Serial mutation of a minibinder against the heme exporter ATP-binding protein CcmA

The target was CcmA from Bacillales, the ATP-binding protein of a heme ABC exporter.

Target sequence: MIVARKLTKQADDKFILRGIDLEINKGETVAILGPNGAGKSTLLKVLATLIKPTSGLVSIKGLEMKKSQHEIRKLLGYLPHSSFLYDHFTPLENLVFYGAAYGMDHIEEKAVSLISSVGLSFFLNEPVKNFSRGMVQRVAIARAIIHDPEVLLLDEPHTGLDQGAADTLNSVILTMKEKGTTTLMVTHDFKQAAEICERAVVIKNGKLIANFCLNGKDVNFLHSKYTELVEGGAS

The binder was a helical miniprotein of 72 residues.

Starting design: DERRRRFAVRFLEKIKEQLKENEEKMGDEERRRRFKKLVKKLEKLIKSADDLDPIELVFELHVIMEELNEGR

Modelled complex:
Amino acid sequence: MIVARKLTKQADDKFILRGIDLEINKGETVAILGPNGAGKSTLLKVLATLIKPTSGLVSIKGLEMKKSQHEIRKLLGYLPHSSFLYDHFTPLENLVFYGAAYGMDHIEEKAVSLISSVGLSFFLNEPVKNFSRGMVQRVAIARAIIHDPEVLLLDEPHTGLDQGAADTLNSVILTMKEKGTTTLMVTHDFKQAAEICERAVVIKNGKLIANFCLNGKDVNFLHSKYTELVEGGAS
Amino acid sequence: DERRRRFAVRFLEKIKEQLKENEEKMGDEERRRRFKKLVKKLEKLIKSADDLDPIELVFELHVIMEELNEGR
């Protein structure tokens, strides 16, 4: 589903990504782990078509990014690190805008249903300026999936959430997985990664240094494995 | 279609107005200059909205918002 080959990205004369080889199978939920500054968000932004790679190949669903960017964009749901919602917009306005851009029929009905499923039925028409971080994130994930993407790209989606909001987010991700959605999640939250991801990849200094299975493993295994890989390795 | 573009333009105009209000409240001149640049990018996007596919419009908005978040 997602393939990167010898992927590089240079910014300000420094290489942020230094030859990433990555392969994500259809229907997988994969965590991208690594220390701050390792290139995780840069990789995600390249895959989201928000920044161009310096060199290398990227394909999504067999579509080459250089040739088929528009078709790839139709397949993507993207949740940015900062899920900024404009203060005067309501949850409904946010979802209708995004759903309409994808040409969806019955967008208002679908938006109402989705907002309800993330627990915000009573706030459908309230401006988001007084929303908690958890409420903002519920709207943002609903917005990212309103068009039923085949690929979901999440940038640190659990940061700053209470347990209830984190559980709702995880329920959305697992529901999308049941529909066959491929998910790639940048995170430093090992508990959430162990709970919902079946595989982890570790990035350090712009390179992919590990790829391993999480199925049947707990957060202690993940934390132990990560520490061994990141602290025990030479850069 | 035409209705989707008009809705998108109204949505973008509201975002632009909020950014201008935030710009005026900023005491740091460097931050203010950066917000002015982002407002200018958003104005360009609004002017080109009739010529852009709505999905491309959404992704160009994502690019602008990522630049805003980087500046914090």

In its modelled pose, the starting design lay against the target with two of its helices, the first and the third. Binder residues Arg4, Phe7, Ala8 and Phe11 on helix 1 ran along a target helix containing Phe97 and Ala100, and Lys14 and Gln18 reached the loop around target Tyr86. On helix 3, binder Ile55 and Glu56 met target His70, Arg73 and Lys74, Val58 met Phe97 and Tyr98, and Met65 and Asn69 lay near Phe84 and Ser82. The surface thus offered aromatic patches flanked by charged residues. Structures and outcomes alike were computed from predicted interfaces; none has been measured. Each trial applied its mutations to the incumbent, the best design so far, and a variant replaced the incumbent only if it was predicted to bind better.

1. Trial 1 combined Ile15→Met/Met65→Leu/Asn69→His. Adding these mutations was predicted to make binding tighter, and the variant became the incumbent. Ile15 had made only marginal contact with target Tyr86, whereas Met15 lay against both Tyr86 and Phe89. Leu65 kept the contact with Phe84 and added Leu85 and Tyr86. His69 stayed against Ser82 but lost the hydrogen bond that Asn69 had made to its backbone. The added apolar contact probably outweighed that loss, although the three changes were not separated.

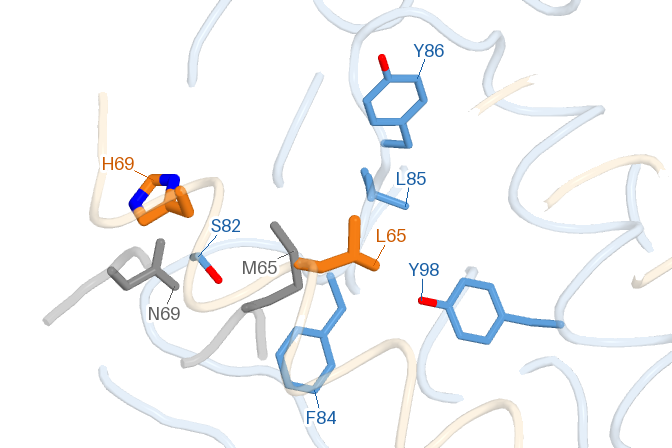
Met65→Leu and Asn69→His near target residues Ser82, Phe84, Leu85 and Tyr86, with the old side chains in gray, the new ones in orange and the target's residues in blue. Throughout, dashed lines are the polar contacts of just the one model drawn; the discussion ignores those that don't recur across predictions.

2. Trial 2 combined Arg4→Lys/Ile55→Val. According to the structural model, the pair increased binding to the target, and the variant became the incumbent. Lys4 preserved the hydrogen bond to the backbone of target Gly103 and the salt bridge with Asp105, and also touched Ala100. Val55, though smaller than Ile, still met Arg73, Lys74 and Tyr102. Elsewhere, binder Asp53 gained a salt bridge with target Lys74, and His62 a hydrogen bond to Tyr98. Retention of the positive charge opposite Asp105 plausibly made the exchange at position 4 tolerable; the source of the gain itself was not isolated.

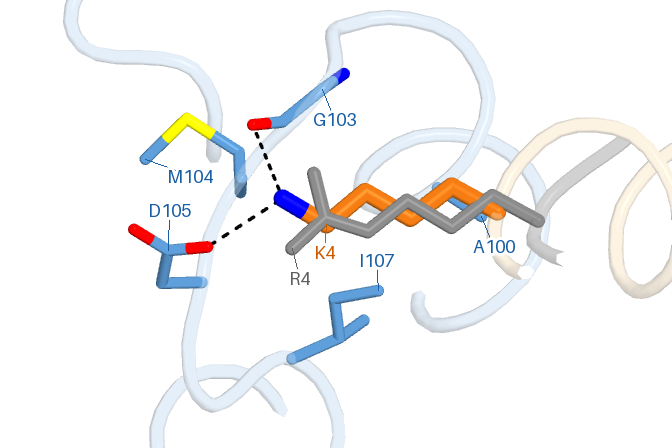
Arg4→Lys beside target residues Ala100, Gly103 and Asp105.

3. Trial 3 combined Val55→Tyr/Phe59→Ile. The variant was predicted to grip the target far less firmly than the incumbent, which was retained. The mutated positions themselves gave little sign of this: Tyr55 still met target Arg73, Lys74 and Tyr102, and Ile59 still met Leu50 and Arg73. The losses lay nearby, where binder Asp53 no longer paired with Lys74 and Pro54 no longer touched Ala101. The bulk of Tyr55 may have disturbed these neighbors, but the contacts do not settle the matter.

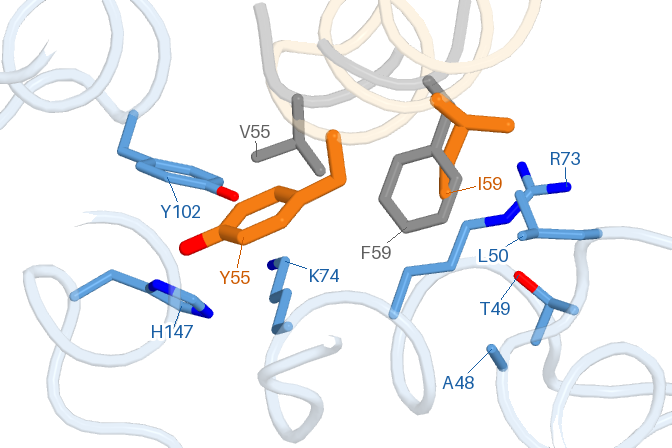
Val55→Tyr and Phe59→Ile near target residues Leu50, Arg73, Lys74 and Tyr102.

4. Trial 4 combined Leu19→His/Leu61→Thr/Glu66→Gln. The variant probably bound much worse, and the incumbent stood. Leu19 had rested on target Tyr86, but His19 made no steady contact. Leu61 had covered Phe97, which the smaller, more polar Thr61 scarcely reached. Glu66 had hydrogen-bonded to Ser82 and lain against Phe84; Gln66 held neither firmly. The loss of apolar cover at two aromatic residues is a likely contributor, though no single mutation can be blamed.

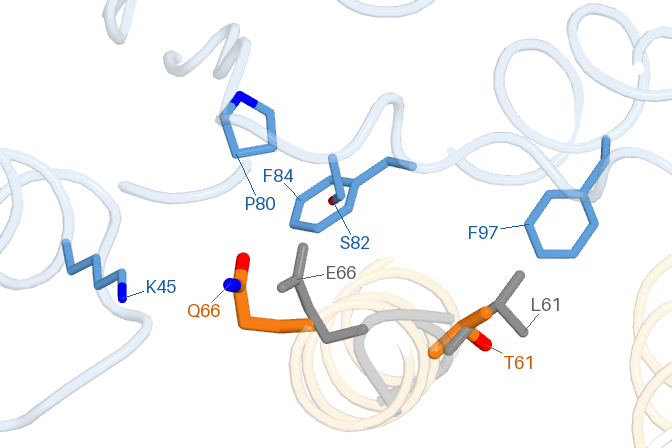
Leu61→Thr and Glu66→Gln near target residues Lys45, Ser82, Phe84 and Phe97.

5. Trial 5 combined Lys4→Glu/Lys14→His/Val58→Lys. Scoring gave a strongly detrimental verdict for predicted binding, and the incumbent was kept. In the incumbent, Lys4 paired with target Asp105, Lys14 paired with Glu93, and Val58 sat among Phe97, Tyr98 and Tyr102. The model did not place the variant reliably, so its new contacts cannot be read. One probable difficulty was Lys58, which would bring a charge into an aromatic, largely apolar setting.

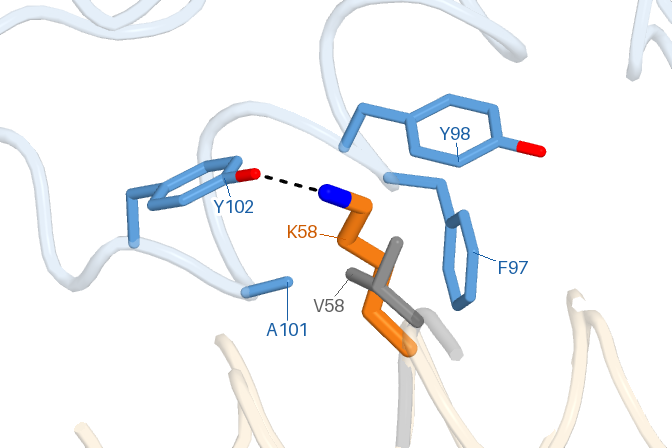
Val58→Lys near target residues Phe97, Tyr98, Ala101 and Tyr102.

6. Trial 6 combined Val58→Leu/His62→Leu/Leu65→Met. Adding these mutations was predicted to make binding much weaker, so the incumbent remained. Leu58 kept the contacts of Val58 and added target Ala101. Leu62 gained Leu50, Tyr78 and Pro80 but gave up the hydrogen bond to Tyr98, and Met65 retained only Phe84. At the far end of the interface, binder Lys4 lost its hydrogen bond to Gly103 and its salt bridge with Asp105. Extra apolar contact apparently did not compensate for these polar losses.

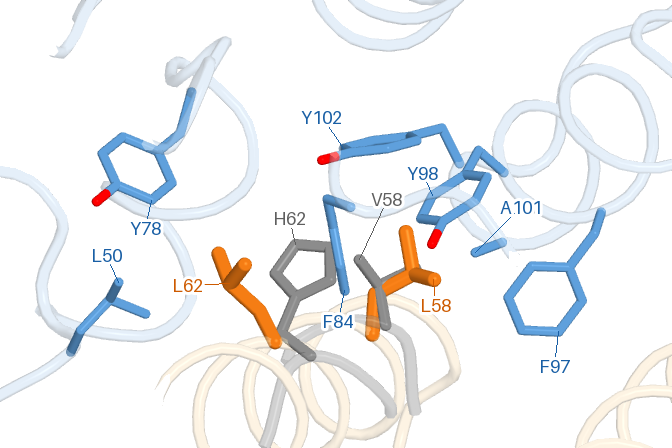
Val58→Leu and His62→Leu near target residues Leu50, Phe84, Phe97, Tyr98 and Tyr102.

7. Trial 7 combined Gln18→His/Phe59→Gln. According to the structural model, the pair decreased binding to the target, and the incumbent was retained. His18 kept contact with target Tyr86 and His88 and added hydrogen bonds to both. Gln59, by contrast, held Arg73 but lost Leu50, which Phe59 had covered. Binder Glu56 also lost its hydrogen bond to His70. A polar side chain is a poorer partner for Leu50, which may account for part of the decline.

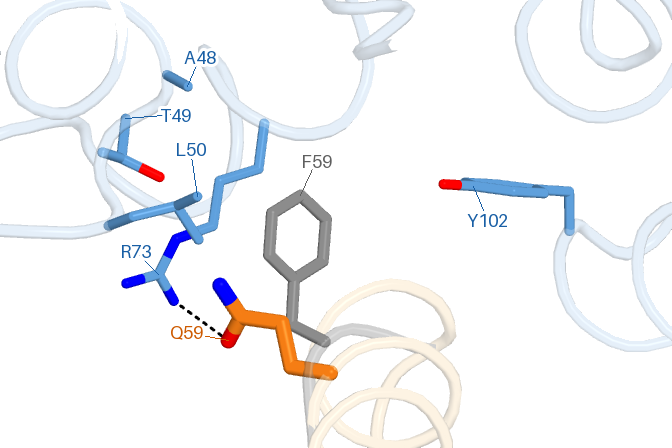
Phe59→Gln near target residues Leu50, Arg73 and Tyr102.

8. Trial 8 combined Arg6→Glu/Ala8→Ile/His62→Gln. The variant was predicted to grip the target more firmly than the incumbent and took its place. Position 6 made no steady contact before or after. Ala8 had touched only target Phe97, whereas Ile8 also reached Ala100 and Ala101. Gln62 kept Phe84 but lost both the contact and the hydrogen bond with Tyr98. The larger apolar surface of Ile8 is the likeliest source of the gain, though the trial did not isolate it.

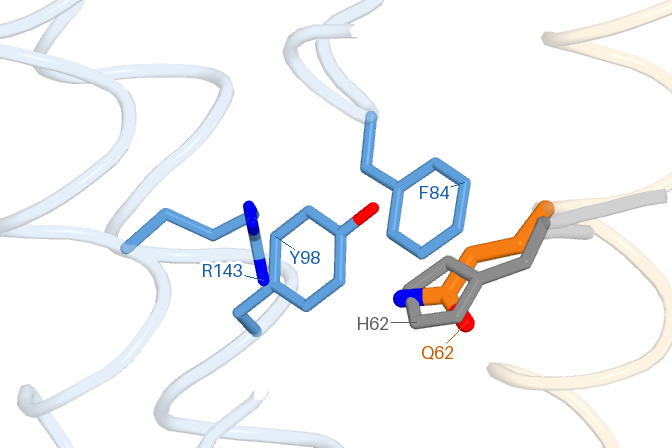
His62→Gln near target residues Phe84, Tyr98 and Arg143.

9. Trial 9 combined Lys14→Arg/Glu56→Asp/Glu66→Asp. The variant probably bound much worse, and the incumbent stood. Arg14 still met target Phe89 but lost the salt bridge with Glu93, despite its unchanged charge. Asp56 kept its hydrogen bond to His70 and its salt bridge with Arg73, but no longer lay closely against either residue. Asp66 lost its firm contact with Phe84. The shorter reach of Asp compared with Glu offers a plausible partial explanation.

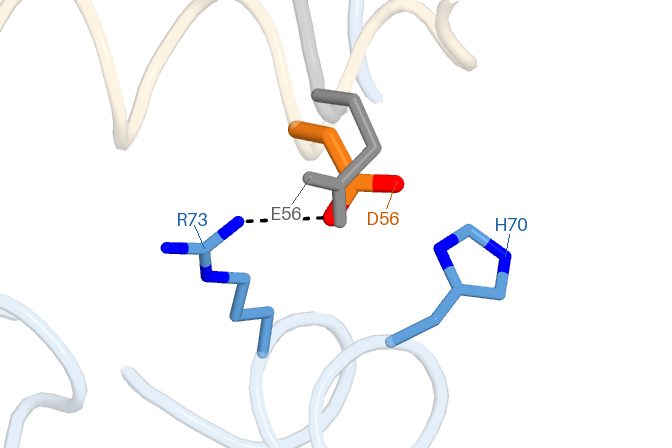
Glu56→Asp near target residues His70 and Arg73.

10. Trial 10 combined Lys4→Glu/Leu57→Met/Gln62→Met. Scoring again returned a strongly detrimental verdict for predicted binding, and the incumbent was kept. Glu4 touched target Gly103 but lost Ala100, the backbone hydrogen bond and the salt bridge with Asp105. Met57 lost the contact that Leu57 had made with Phe97, while Met62 still met Phe84. Glu4 would have faced Asp105 with like charge, a probable cause of at least some of the loss.

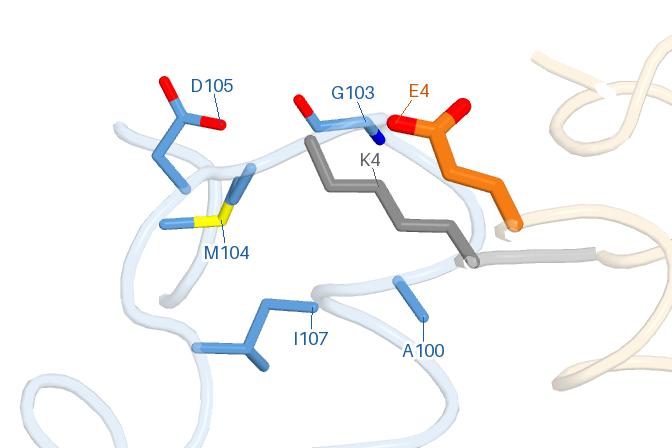
Lys4→Glu near target residues Ala100, Gly103 and Asp105.

11. Trial 11 combined Val55→Pro/Glu66→Thr/Arg72→Leu. Adding these mutations was predicted to make binding much weaker, and the incumbent remained. Pro55 kept target Arg73 and Lys74 and gained His70, but lost Tyr102. Thr66 hardly met Phe84. Leu72 made no steady contact, where Arg72 had formed a salt bridge with Asp87. An uncharged Leu cannot replace that pairing, which may have contributed to the result.

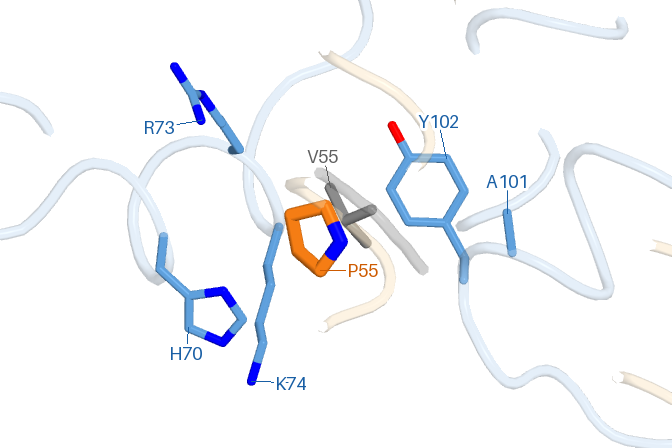
Val55→Pro near target residues His70, Arg73, Lys74 and Tyr102.

12. Trial 12 combined Asp53→Pro/Val58→Leu/Gln62→Met. According to the structural model, the variant bound the target far less well, and the incumbent was retained. Pro53 lay against target His70 but could not form the salt bridge that Asp53 had made with Lys74. Leu58 gained Ala101 and lost Phe97; Met62 kept Phe84 and added Leu50. Binder Leu57 also lost Phe97. The missing charge at position 53 is one likely factor among several.

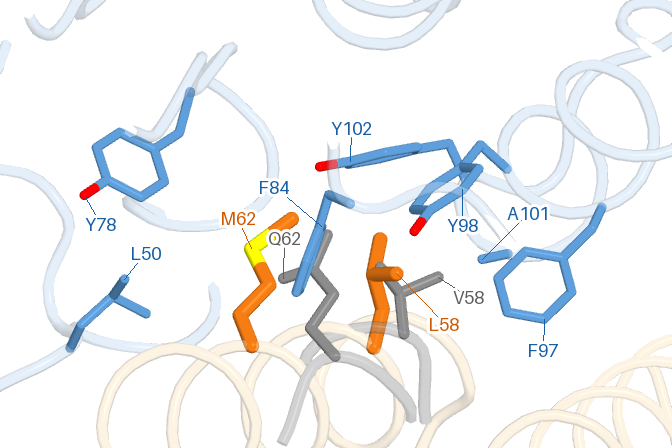
Val58→Leu and Gln62→Met near target residues Leu50, Phe84, Phe97, Tyr98 and Tyr102.

13. Trial 13 combined Phe11→Tyr/Gln62→Ile. The variant was predicted to grip the target far less firmly than the incumbent, which was kept. Tyr11 still met target Phe89, Glu93 and Phe97, and Ile62 still met Phe84. Elsewhere, binder Leu57 and Val58 lost Phe97, and Asp53 lost its salt bridge with Lys74. The contacts at the two mutated positions do not explain so large a drop.

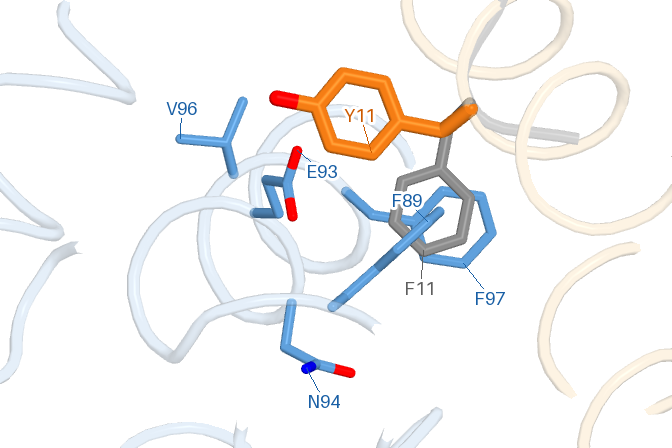
Phe11→Tyr near target residues Phe89, Glu93 and Phe97.

14. Trial 14 combined Leu19→Tyr/Glu56→Leu. The variant probably bound much worse, and the incumbent stood. Tyr19 lost the contact that Leu19 had made with target Tyr86. Glu56 had hydrogen-bonded to His70 and formed a salt bridge with Arg73; Leu56 kept only a weak touch on Arg73. A side chain without charge cannot answer that of Arg73, which probably contributed.

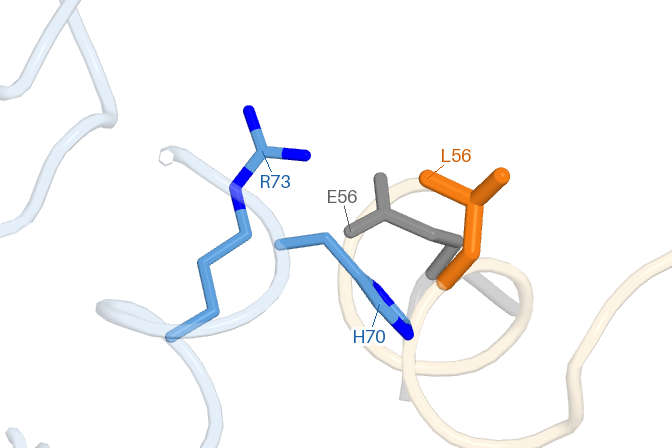
Glu56→Leu near target residues His70 and Arg73.

15. Trial 15 combined Phe11→Arg/Leu12→Lys/Glu66→Arg. Scoring gave a strongly detrimental verdict for predicted binding, and the incumbent was kept. Phe11 had met target Phe89, Glu93 and Phe97, Leu12 had met Phe97, and Glu66 had met Phe84. The variant's pose was too uncertain for its contacts to be interpreted. Two positive charges in place of apolar side chains around Phe97 were probably unfavorable.

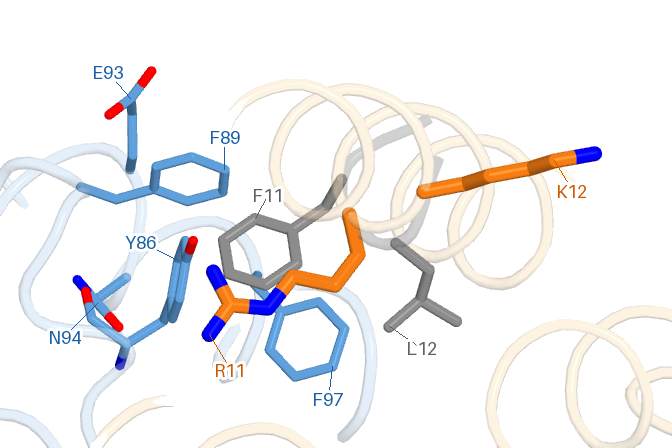
Phe11→Arg and Leu12→Lys near target residues Phe89, Glu93 and Phe97, with the variant laid onto the earlier design's pose.

16. Trial 16 combined Asp53→Arg/Val58→Thr/Leu61→Met. Adding these mutations was predicted to make binding much weaker, so the incumbent remained. Thr58 kept target Phe97 and Tyr98 but exchanged Tyr102 for Ala101, and Met61 kept Phe97 and added Tyr98. Arg53 met His70 but lost the salt bridge with Lys74. Its charge has the same sign as that of Lys74, which may have been part of the problem.

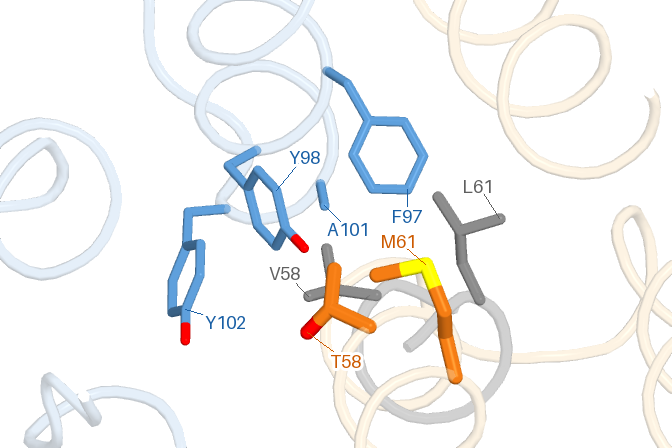
Val58→Thr and Leu61→Met near target residues Phe97, Tyr98, Ala101 and Tyr102.

The best design overall was therefore the variant from Trial 8, predicted to bind far better than the starting design.

Final design: DERKREFIVRFLEKMKEQLKENEEKMGDEERRRRFKKLVKKLEKLIKSADDLDPVELVFELQVILEELHEGR

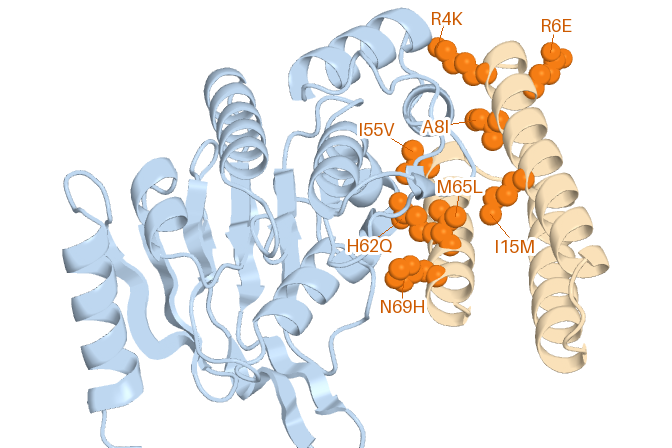
The whole final complex, with the target in pale blue, the binder in pale orange and the side chains that differ from the starting design shown as orange spheres.

What this target wants from a binder

The predictions favored an apolar core bordered by well-matched charges. Around target Phe97, the binder's Ile8, Phe11, Leu12, Val58 and Leu61 supplied the core. Polar or charged replacements there accompanied large predicted losses, but so did conservative ones, including Tyr11, Leu58 and Met61, so added size or retained contact was no guarantee. Near target Tyr86, Met15, Leu19 and Leu65 suited the surface; His19 and Tyr19 both lost their contact. Phe59 appeared preferable to Ile or Gln beside Leu50 and Arg73.

At the edges, position 4 called for a positive charge facing Asp105: Arg and Lys both served, whereas Glu appeared only in variants that fared far worse. Lys14 faced Glu93, Asp53 faced Lys74, Glu56 faced His70 and Arg73, and Arg72 faced Asp87. The predictions favored keeping each of these, including the length of Glu56. Val55 was preferable to Tyr or Pro, and Gln62 to the Leu, Met or Ile found in losing variants. Every replacement of Glu66 also accompanied a large loss.

These lessons remain provisional, because every trial changed at least two residues and none proved the effect of one alone. The safest reading is to preserve the apolar core and its flanking charges, and to test further changes singly.